This site asks a binder to cover a patch of aliphatic and aromatic side chains while also satisfying the polar backbone groups beside it, along a strand edge and near the N-terminus. The target is an Sm domain-containing protein from Tubulinosematidae, and the binder is a nanobody. Nothing here has been made or assayed; all structures and binding effects are computed.

Target sequence: MPATNIFESFINKEISVKTQDTMYYGKLISIDGYLNCILENSTIVFNNNELKEDVLFIKGASIDHISIK

Starting nanobody: QVQLQESGGGLVQPGGSLRLSCAASGRISSNYAMSWFRQAPGKEREFVAVAPSSGGPKFYADSVQGRFTVSRDDAKNTVYLQMNSLKPEDTAVYYCAIARMRGGGLTVDYWGQGTQVTVSA

A model of the two together, with the target as the first chain:
């Protein structure tokens, strides 16, 4: 039986990423073995502020959870 | 050669809760992720949740985020899935899976036998 590659199934999907104080929304472009994520067309939500970034790096160690659409 | 033993499935009313457990026998290194998948009748097996490490980020399908919580007890080599606010759409066979981080991904090495969860009035 071929192995299932969990992270490949997440690439190019819209995701949300929760860190301690911040929510990130965007399209997952890459994720590495340390769970560092690169998102495209991102929205950053922090303390009632909203920021947009074309490309965003999120350090895996900062992540509480990720939801995949 | 890791063996996975799932438990905790059953019949529950909508809005109810269940806690699934999956104990792994054999040695599991710190680089293994413990995960849950499910398969409803007539559908393909789908991702539910993964805990890539005991203290790190958790990943959820959007359809279960906020209702399901994955957790690990590494002393017992056990992964749990706490399922709250269950819906008929959650009816499926739930599979435990052990995966390893490989270069560019998280690859499932071992599958459990599955446990049936049925949510019905």
């Amino acid at each position: 039986m071929p192995a299932t590659n969990i992270f490949e199934s997440f690439i190019n999907k819209e995701i949300s990423v929760k860190t301690q104080d911040t929510m990130y929304y965007g399209k997952l472009i890459s994720i590495d073995g340390y769970l560092n994520c690169i998102l495209e067309n991102s929205t950053i939500v922090f303390n009632n502020n909203e920021l947009k970034e074309d490309v965003l790096f999120i350090k895996g160690a900062s992540i509480d959870h990720i939801s995949i659409k | 050669q890791v063996q996975l033993q799932e438990s905790g499935g059953g019949l529950v009313q909508p809005g109810g809760s269940l806690r699934l457990s999956c104990a792994a026998s054999g040695r599991i290194s710190s680089n293994y992720a413990m995960s849950w998948f499910r398969q409803a009748p007539g559908k393909e097996r789908e991702f539910v949740a993964v805990a890539p490490s005991s203290g790190g980020p958790k990943f959820y399908a959007d359809s279960v985020q906020g209702r399901f919580t994955v957790s690990r007890d590494d002393a017992k080599n056990t992964v749990y899935l706490q399922m709250n606010s269950l819906k008929p759409e959650d009816t499926a066979v739930y599979y435990c899976a052990i995966a390893r981080m490989r270069g560019g991904g998280l690859t499932v090495d071992y599958w459990g036998q599955g446990t049936q969860v049925t949510v019905s009035a």

Numbering is sequential along each chain and follows no antibody scheme. Residues belong to the binder unless marked as the target's.

In the starting model, Lys58, Tyr60 and Asp62 form backbone hydrogen bonds with the target strand from Asp64 to Ile68. Phe59 of CDR2 sits in the hydrophobic patch, while CDR3 runs along target Ala3 to Phe7. Each design mutates the incumbent, the best sequence so far.

## Design 1: Phe59Leu, Thr107Ala

Computed binding goes down with Phe59Leu in CDR2 and Thr107Ala in CDR3. Phe59 originally packs against target Phe7, Phe10, Ile31, Leu35, Ile66 and Ile68, and Thr107 against target Ala3. Smaller side chains may leave gaps, but the variant has no reliable pose to confirm this.

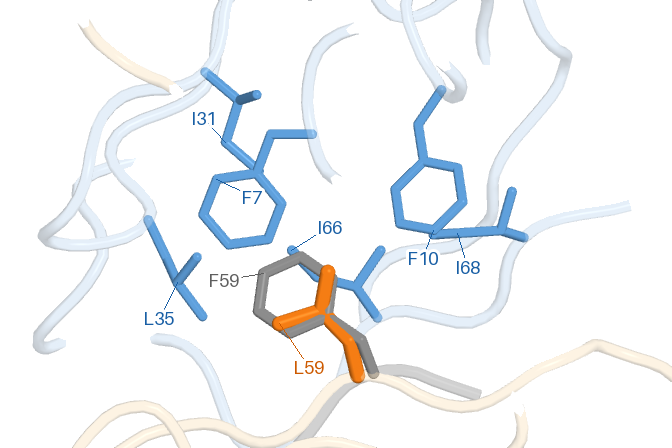
Phe59Leu, with the old side chain gray, the new one orange, and target residues including Phe7, Phe10 and Ile31 blue. In every panel, a dashed line is a polar contact in that particular model; the text follows the consensus of the predictions, so the two can differ.

## Design 2: Gly103Arg

Gly103Arg in CDR3 comes out ahead in the prediction and is carried forward. Neither glycine nor arginine holds a steady contact with the target, so contacts do not explain the gain. Replacing a flexible glycine may restrain the loop.

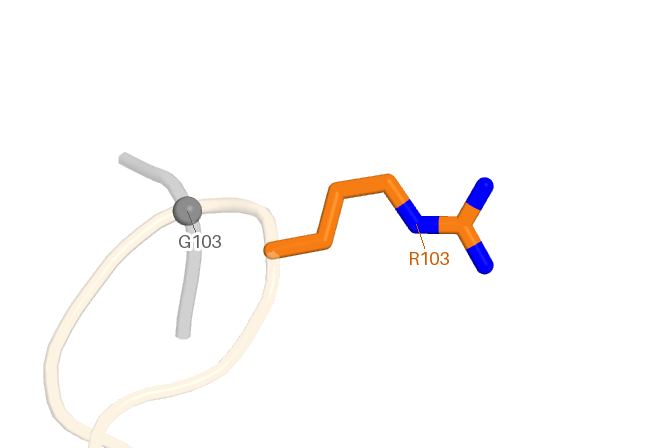
Gly103Arg, with no target residue near enough to draw.

## Design 3: Ser29Phe, Met101Leu

Pairing Ser29Phe in CDR1 with Met101Leu in CDR3 is computed to be strongly unfavorable. Ser29 has no lasting target contact, whereas Met101 lies against target Phe7 and Gly33. Branched leucine might fit there less easily than flexible methionine, but the mutations are not separated and the new pose is uncertain.

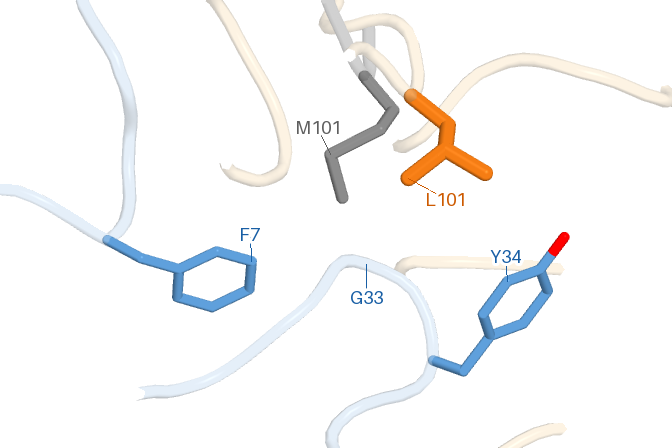
Met101Leu beside target Phe7, Gly33 and Tyr34.

## Design 4: Pro57Phe, Val108Gln

With Pro57Phe in CDR2 and Val108Gln in CDR3, computed binding goes down sharply. Pro57 rests on target Leu35 and Ile63, and Val108 on target Thr4 and Ile6. The variant cannot be placed with confidence. Added bulk at the first position, or a polar amide at the second, could be responsible.

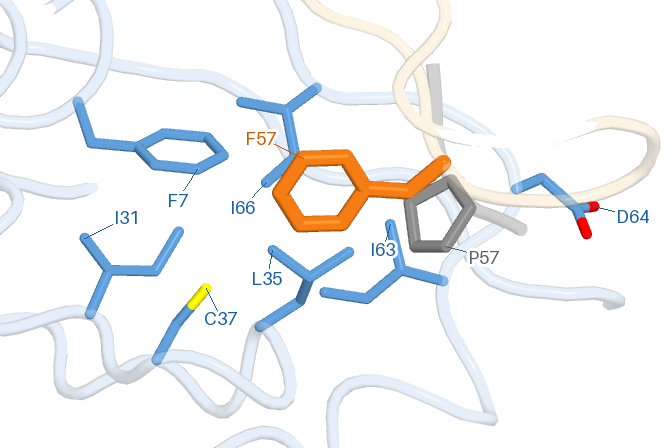
Pro57Phe among target residues including Leu35, Ile63 and Ile66.

## Design 5: Phe59Leu

Phe59Leu alone comes out behind in the prediction. Leucine keeps the contacts with target Phe10, Leu35 and Ile66 but no longer reaches target Phe7 or Ile31, and Val50 loses target Ile6. Leucine is suitably nonpolar, but apparently fills this patch less well than the broad aromatic ring.

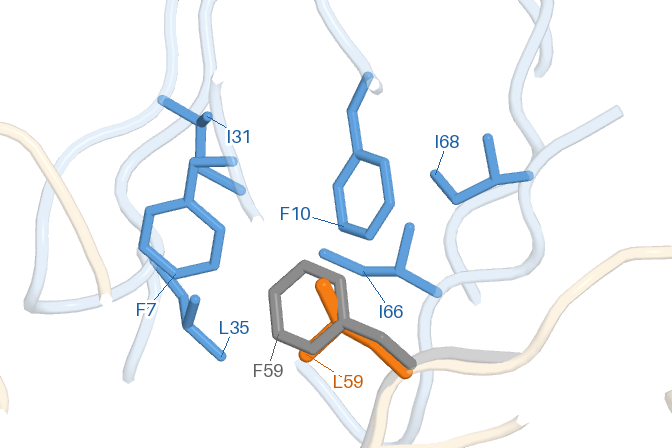
Phe59Leu with target Phe7, Phe10, Ile31, Leu35, Ile66 and Ile68.

## Design 6: Gly104Leu, Val108Ile

Gly104Leu and Val108Ile, both in CDR3, leave computed binding essentially unchanged, and the incumbent stays. Leu104 retains a backbone hydrogen bond to target Asn5. Ile108 preserves the backbone bond to target Thr4 and the packing against target Ile6. Packing against target Thr4 disappears at both position 108 and Phe37, and Met101 loses target Gly33, so the larger side chains bring no new partners.

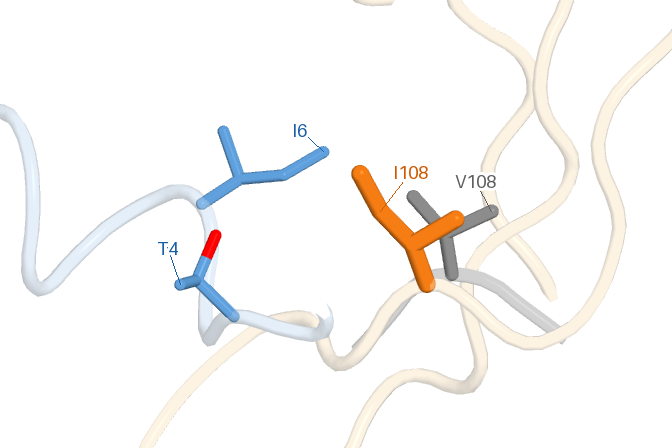
Val108Ile beside target Thr4 and Ile6.

## Design 7: Lys58Val, Val108Ile

Combining Lys58Val in CDR2 with Val108Ile puts the design far behind in the prediction, without a dependable pose. In the incumbent, the Lys58 backbone pairs with target Asp64 and Ile66. Because design 6 tolerates Val108Ile, suspicion falls on Lys58Val, although backbone bonds alone do not explain why this side chain would matter.

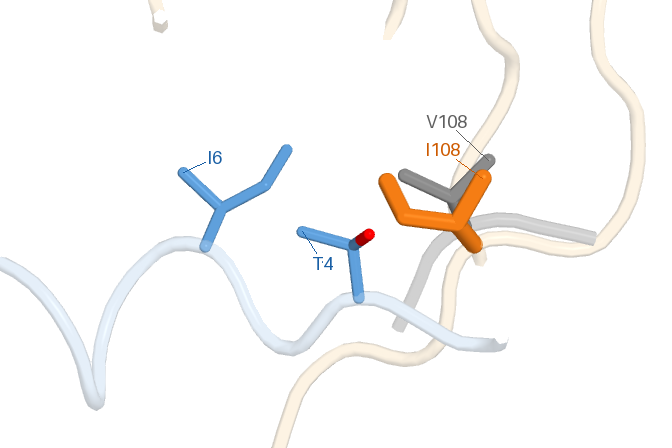
Val108Ile, laid onto the incumbent's pose, with target Thr4 and Ile6.

## Design 8: Phe59Leu, Thr107Ser

Phe59Leu with Thr107Ser is computed to be unfavorable. Serine, like threonine, only grazes target Thr4 and Asn5. Leu59 again misses target Phe7 and Ile31, while Val50 loses target Ile6 and Met101 loses target Phe7. The resemblance to design 5 suggests that the leucine is enough to account for the decline.

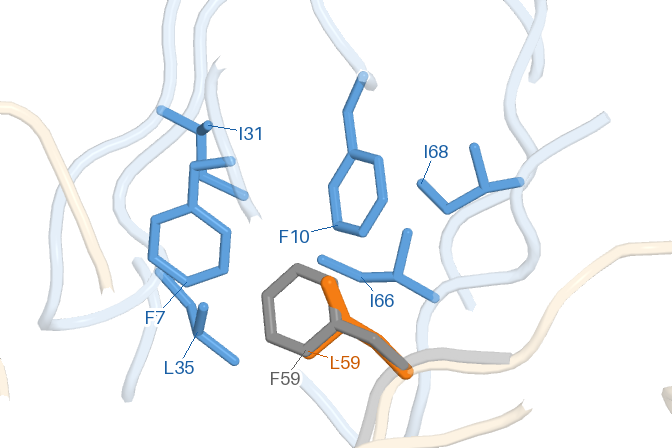
Phe59Leu amid target residues including Phe7, Ile31 and Leu35.

## Design 9: Leu106Ile

Computed binding goes down steeply for Leu106Ile in CDR3. Leu106 packs against target Ile6 and Phe7 and shares a backbone hydrogen bond with the former. Isoleucine branches closer to the main chain, which could disturb both interactions, though the model settles on no clear arrangement.

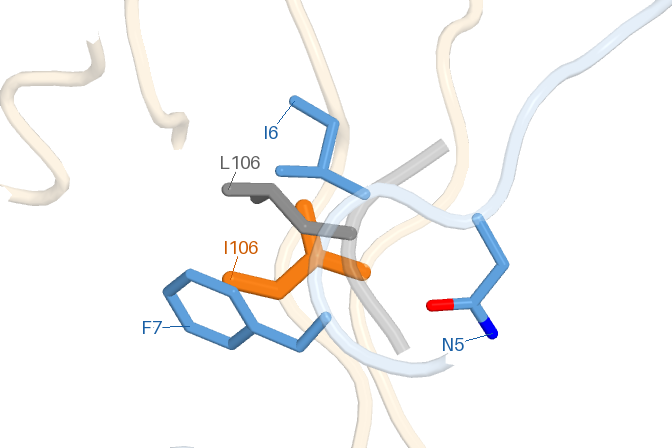
Leu106Ile with target Asn5, Ile6 and Phe7.

## Design 10: Pro57Tyr

Pro57Tyr comes out far behind in the prediction. Proline's compact ring contacts target Leu35 and Ile63, while tyrosine's contacts cannot be assigned. Together with design 4, this suggests that an aromatic group is too large here, or that CDR2 depends on proline's backbone constraint just ahead of the strand pairing.

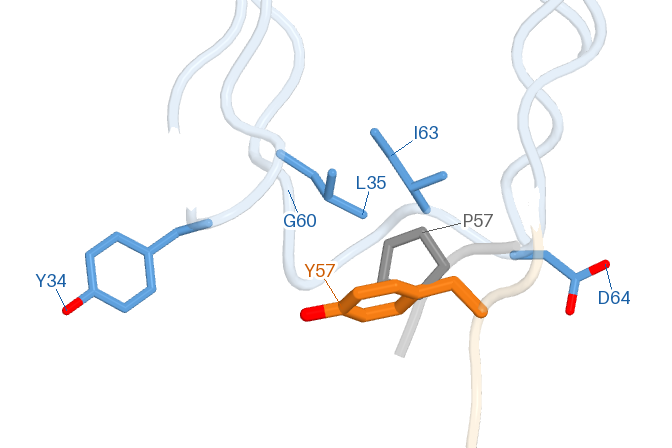
Pro57Tyr near target Tyr34, Leu35, Gly60, Ile63 and Asp64.

## Design 11: Ser29Phe, Gly105Ser

With Ser29Phe in CDR1 and Gly105Ser in CDR3, computed binding goes up, and both join the incumbent. Gly105 only brushes target Asn5, whereas Ser105 hydrogen-bonds to it, a suitable role for a small polar residue. Position 29 has no stable contact before or after. The new bond is a plausible cause, but neither mutation is tested alone.

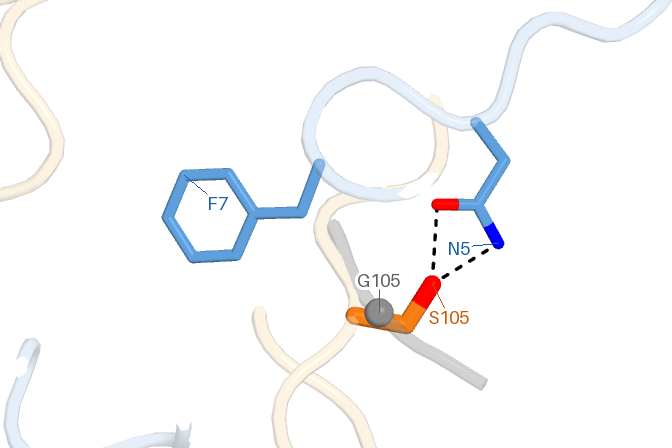
Gly105Ser beside target Asn5 and Phe7.

## Design 12: Pro52Ile, Phe59Val

The CDR2 mutations Pro52Ile and Phe59Val are together computed to be highly unfavorable. Ile52 packs against target Leu35, which proline only skims, but Val59 loses target Ile31. Val50 gives up target Ile6 as Ala99 gains it, Met101 trades target Phe7 for target Tyr34, and Gly104 gains a backbone bond to target Gly33. These new contacts apparently cannot offset removing the proline and the aromatic ring.

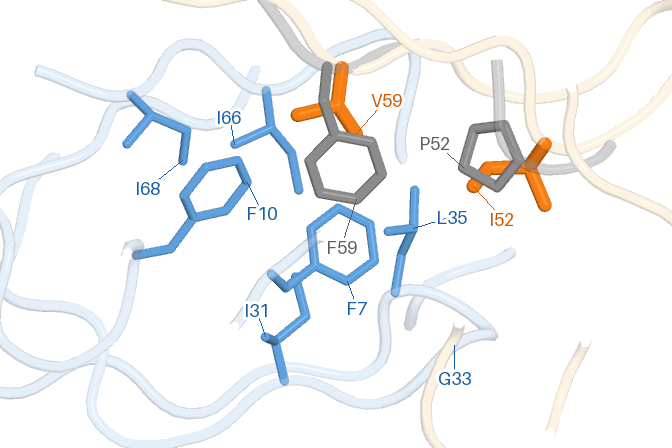
Phe59Val and Pro52Ile with target residues including Phe7, Ile31 and Leu35.

## Design 13: Phe59Tyr, Gly104Phe

Phe59Tyr with Gly104Phe sends computed binding far down. Phe59 has nonpolar surroundings, and Gly104 lightly touches target Phe7, Ile31, Asp32 and Gly33. A buried hydroxyl or a crowded loop could each be costly, but no trustworthy pose is available to distinguish them.

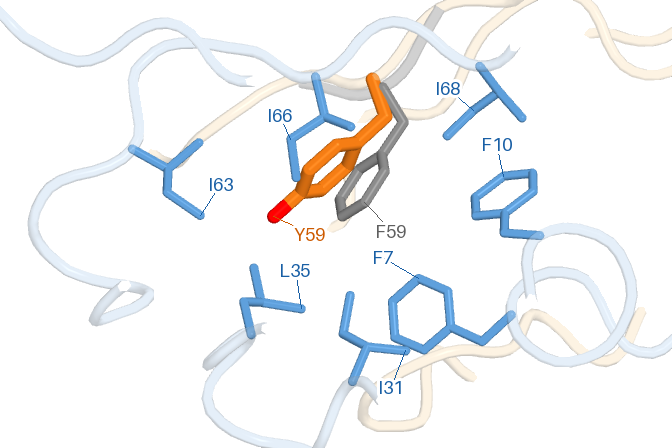
Phe59Tyr, laid onto the incumbent's pose, with target residues including Phe10, Ile31 and Ile66.

## Design 14: Pro52Ile, Ser54Glu

In the prediction, Pro52Ile with Ser54Glu in CDR2 comes out far behind. Pro52 makes only marginal contact with target Leu35, and Ser54 has no consistent partner. These sparse contacts do not explain the loss, and the variant's placement is uncertain. A change in loop shape is one possibility.

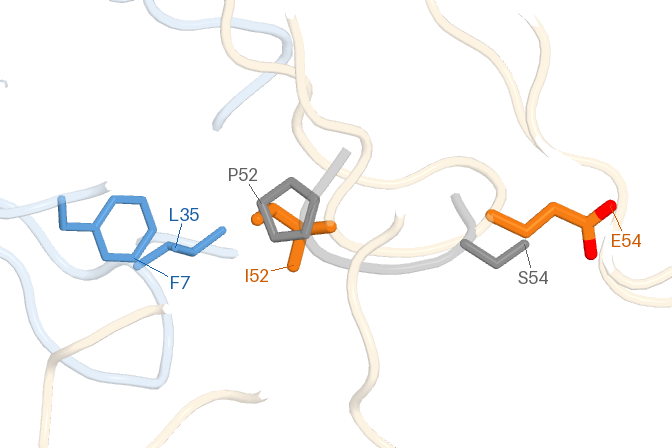
Pro52Ile and Ser54Glu with target Phe7 and Leu35.

## Design 15: Thr107His

Thr107His is computed to be strongly unfavorable and yields no well-defined complex. Thr107 scarcely contacts target Thr4 and Asn5, but it lies between Leu106 and Val108, whose backbones bond to the target. A bulky imidazole might push this segment out of alignment.

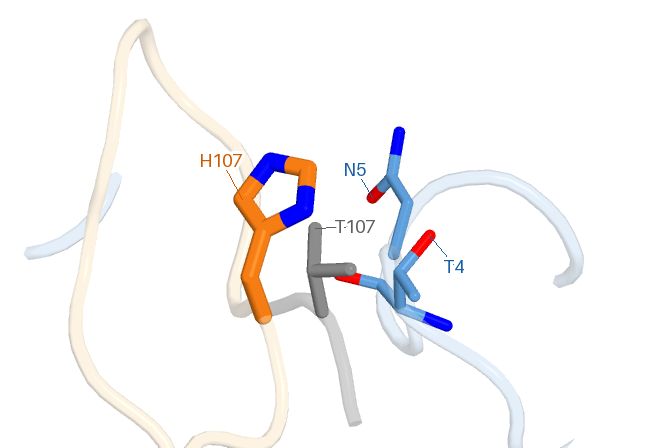
Thr107His beside target Thr4 and Asn5.

## Design 16: Pro52Ile

Pro52Ile alone drives computed binding sharply down. Proline's light touch on target Leu35 gives way to no steady contact. Farther away, framework residues Tyr60 and Gln65 lose their packing against target His65, and the Gln65 hydrogen bond to it disappears. Proline probably shapes CDR2 and the adjoining strand, so its removal may also contribute to the losses in designs 12 and 14.

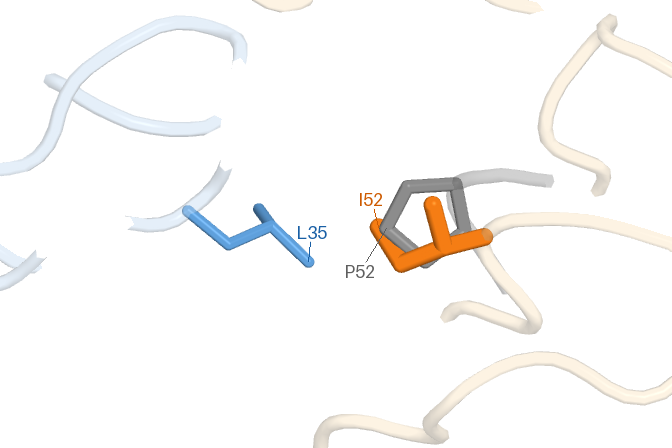
Pro52Ile near target Leu35.

## Design 17: Lys58Thr, Leu106Val

Lys58Thr with Leu106Val comes out far behind in the prediction. Both original residues pair with target backbone: Lys58 with target Asp64 and Ile66, and Leu106 with target Ile6. Valine is shorter than leucine and shares isoleucine's branching, so it may fit poorly against target Ile6 and Phe7. The pose is unresolved, however, and either mutation could be responsible.

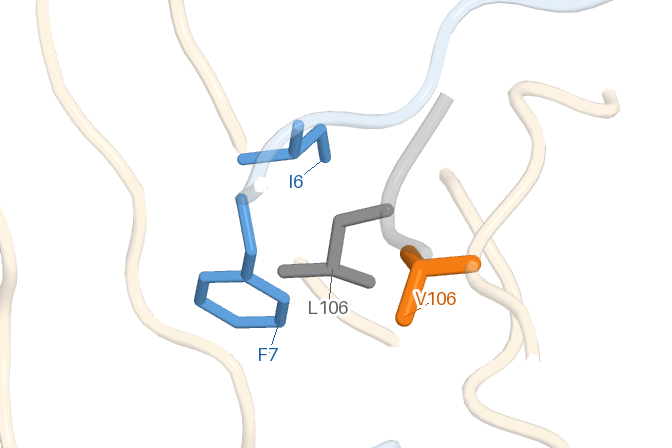
Leu106Val with target Ile6 and Phe7.

## Design 18: Phe59Tyr

On its own, Phe59Tyr is computed to be highly unfavorable. It adds only a hydroxyl to a ring surrounded by target Phe7, Phe10, Ile31, Leu35 and Ile66. That group may lack room or a hydrogen-bond partner, although no reliable pose shows this. The same mutation could suffice to explain design 13.

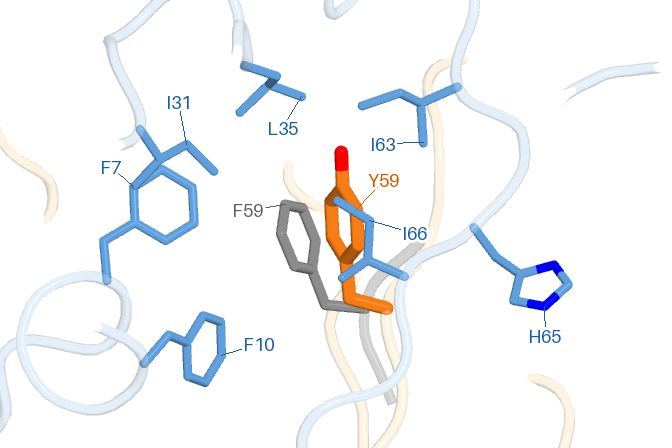
Phe59Tyr, laid onto the incumbent's pose, among target residues including Phe7, Phe10 and Leu35.

## Design 19: Gly104Ser, Asp109Glu

Computed binding goes up greatly with Gly104Ser and Asp109Glu in CDR3, and both are kept. Ser104, like glycine, only grazes target Phe7, Ile31, Asp32 and Gly33, and neither acid at position 109 has a steady target contact. Arg103 gains a backbone hydrogen bond to target Gly33, while Val50 loses target Ile6 and Phe59 loses target Phe7. The loop may settle into a more suitable shape, but neither mutation can be credited separately.

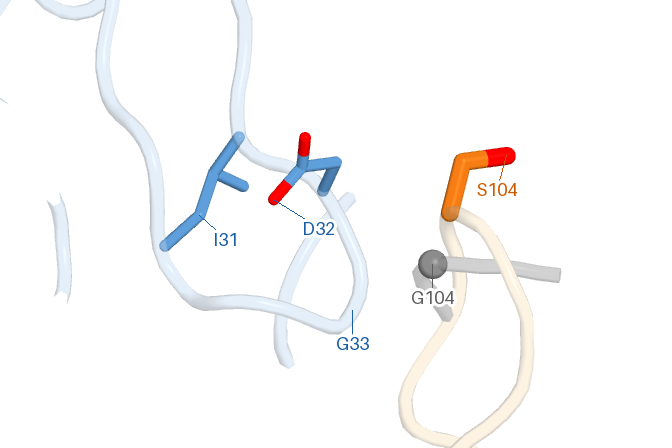
Gly104Ser beside target Ile31, Asp32 and Gly33.

## What the target favors

Design 19 is the best overall and comes out far ahead of the start in the prediction, with a confidently modelled interface. It carries Ser29Phe, Gly103Arg, Gly104Ser, Gly105Ser and Asp109Glu.

Final nanobody: QVQLQESGGGLVQPGGSLRLSCAASGRIFSNYAMSWFRQAPGKEREFVAVAPSSGGPKFYADSVQGRFTVSRDDAKNTVYLQMNSLKPEDTAVYYCAIARMRRSSLTVEYWGQGTQVTVSA

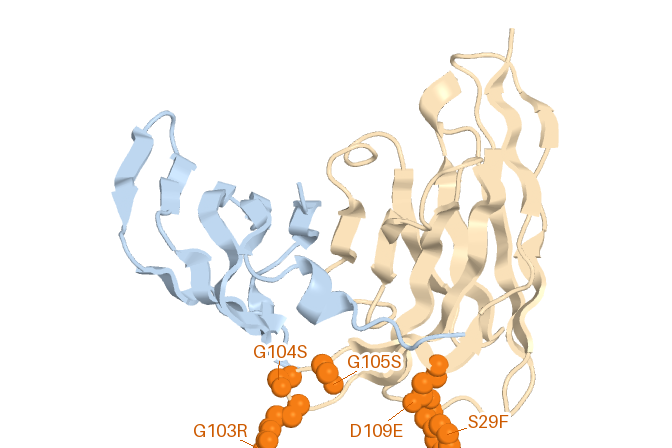
The final complex, with the target pale blue, the binder pale orange, and side chains that differ from the start as orange spheres.

The predictions favor a closely fitted nonpolar core bordered by backbone hydrogen bonds. Position 59 prefers phenylalanine against target Phe10, Ile31, Leu35 and Ile66, and position 106 prefers leucine against target Ile6 and Phe7. Framework Phe37 and Phe47, Met101 and an aliphatic residue at 108 complete the packing. Lys58, Tyr60 and Asp62 pair with the target strand, probably supported by the prolines at 52 and 57.

The computed gains all include replacing a CDR3 glycine with a polar residue, ending with arginine at 103 and serines at 104 and 105. Loop shape may matter more than any single bond, since the Ser105 bond to target Asn5 is not among the final interface's steady contacts. The predictions argue against shrinking or hydroxylating Phe59, replacing either proline with a bulky residue, or putting histidine at 107. They also disfavor β-branched side chains at 106 and, on the weaker evidence of paired mutations, at 58.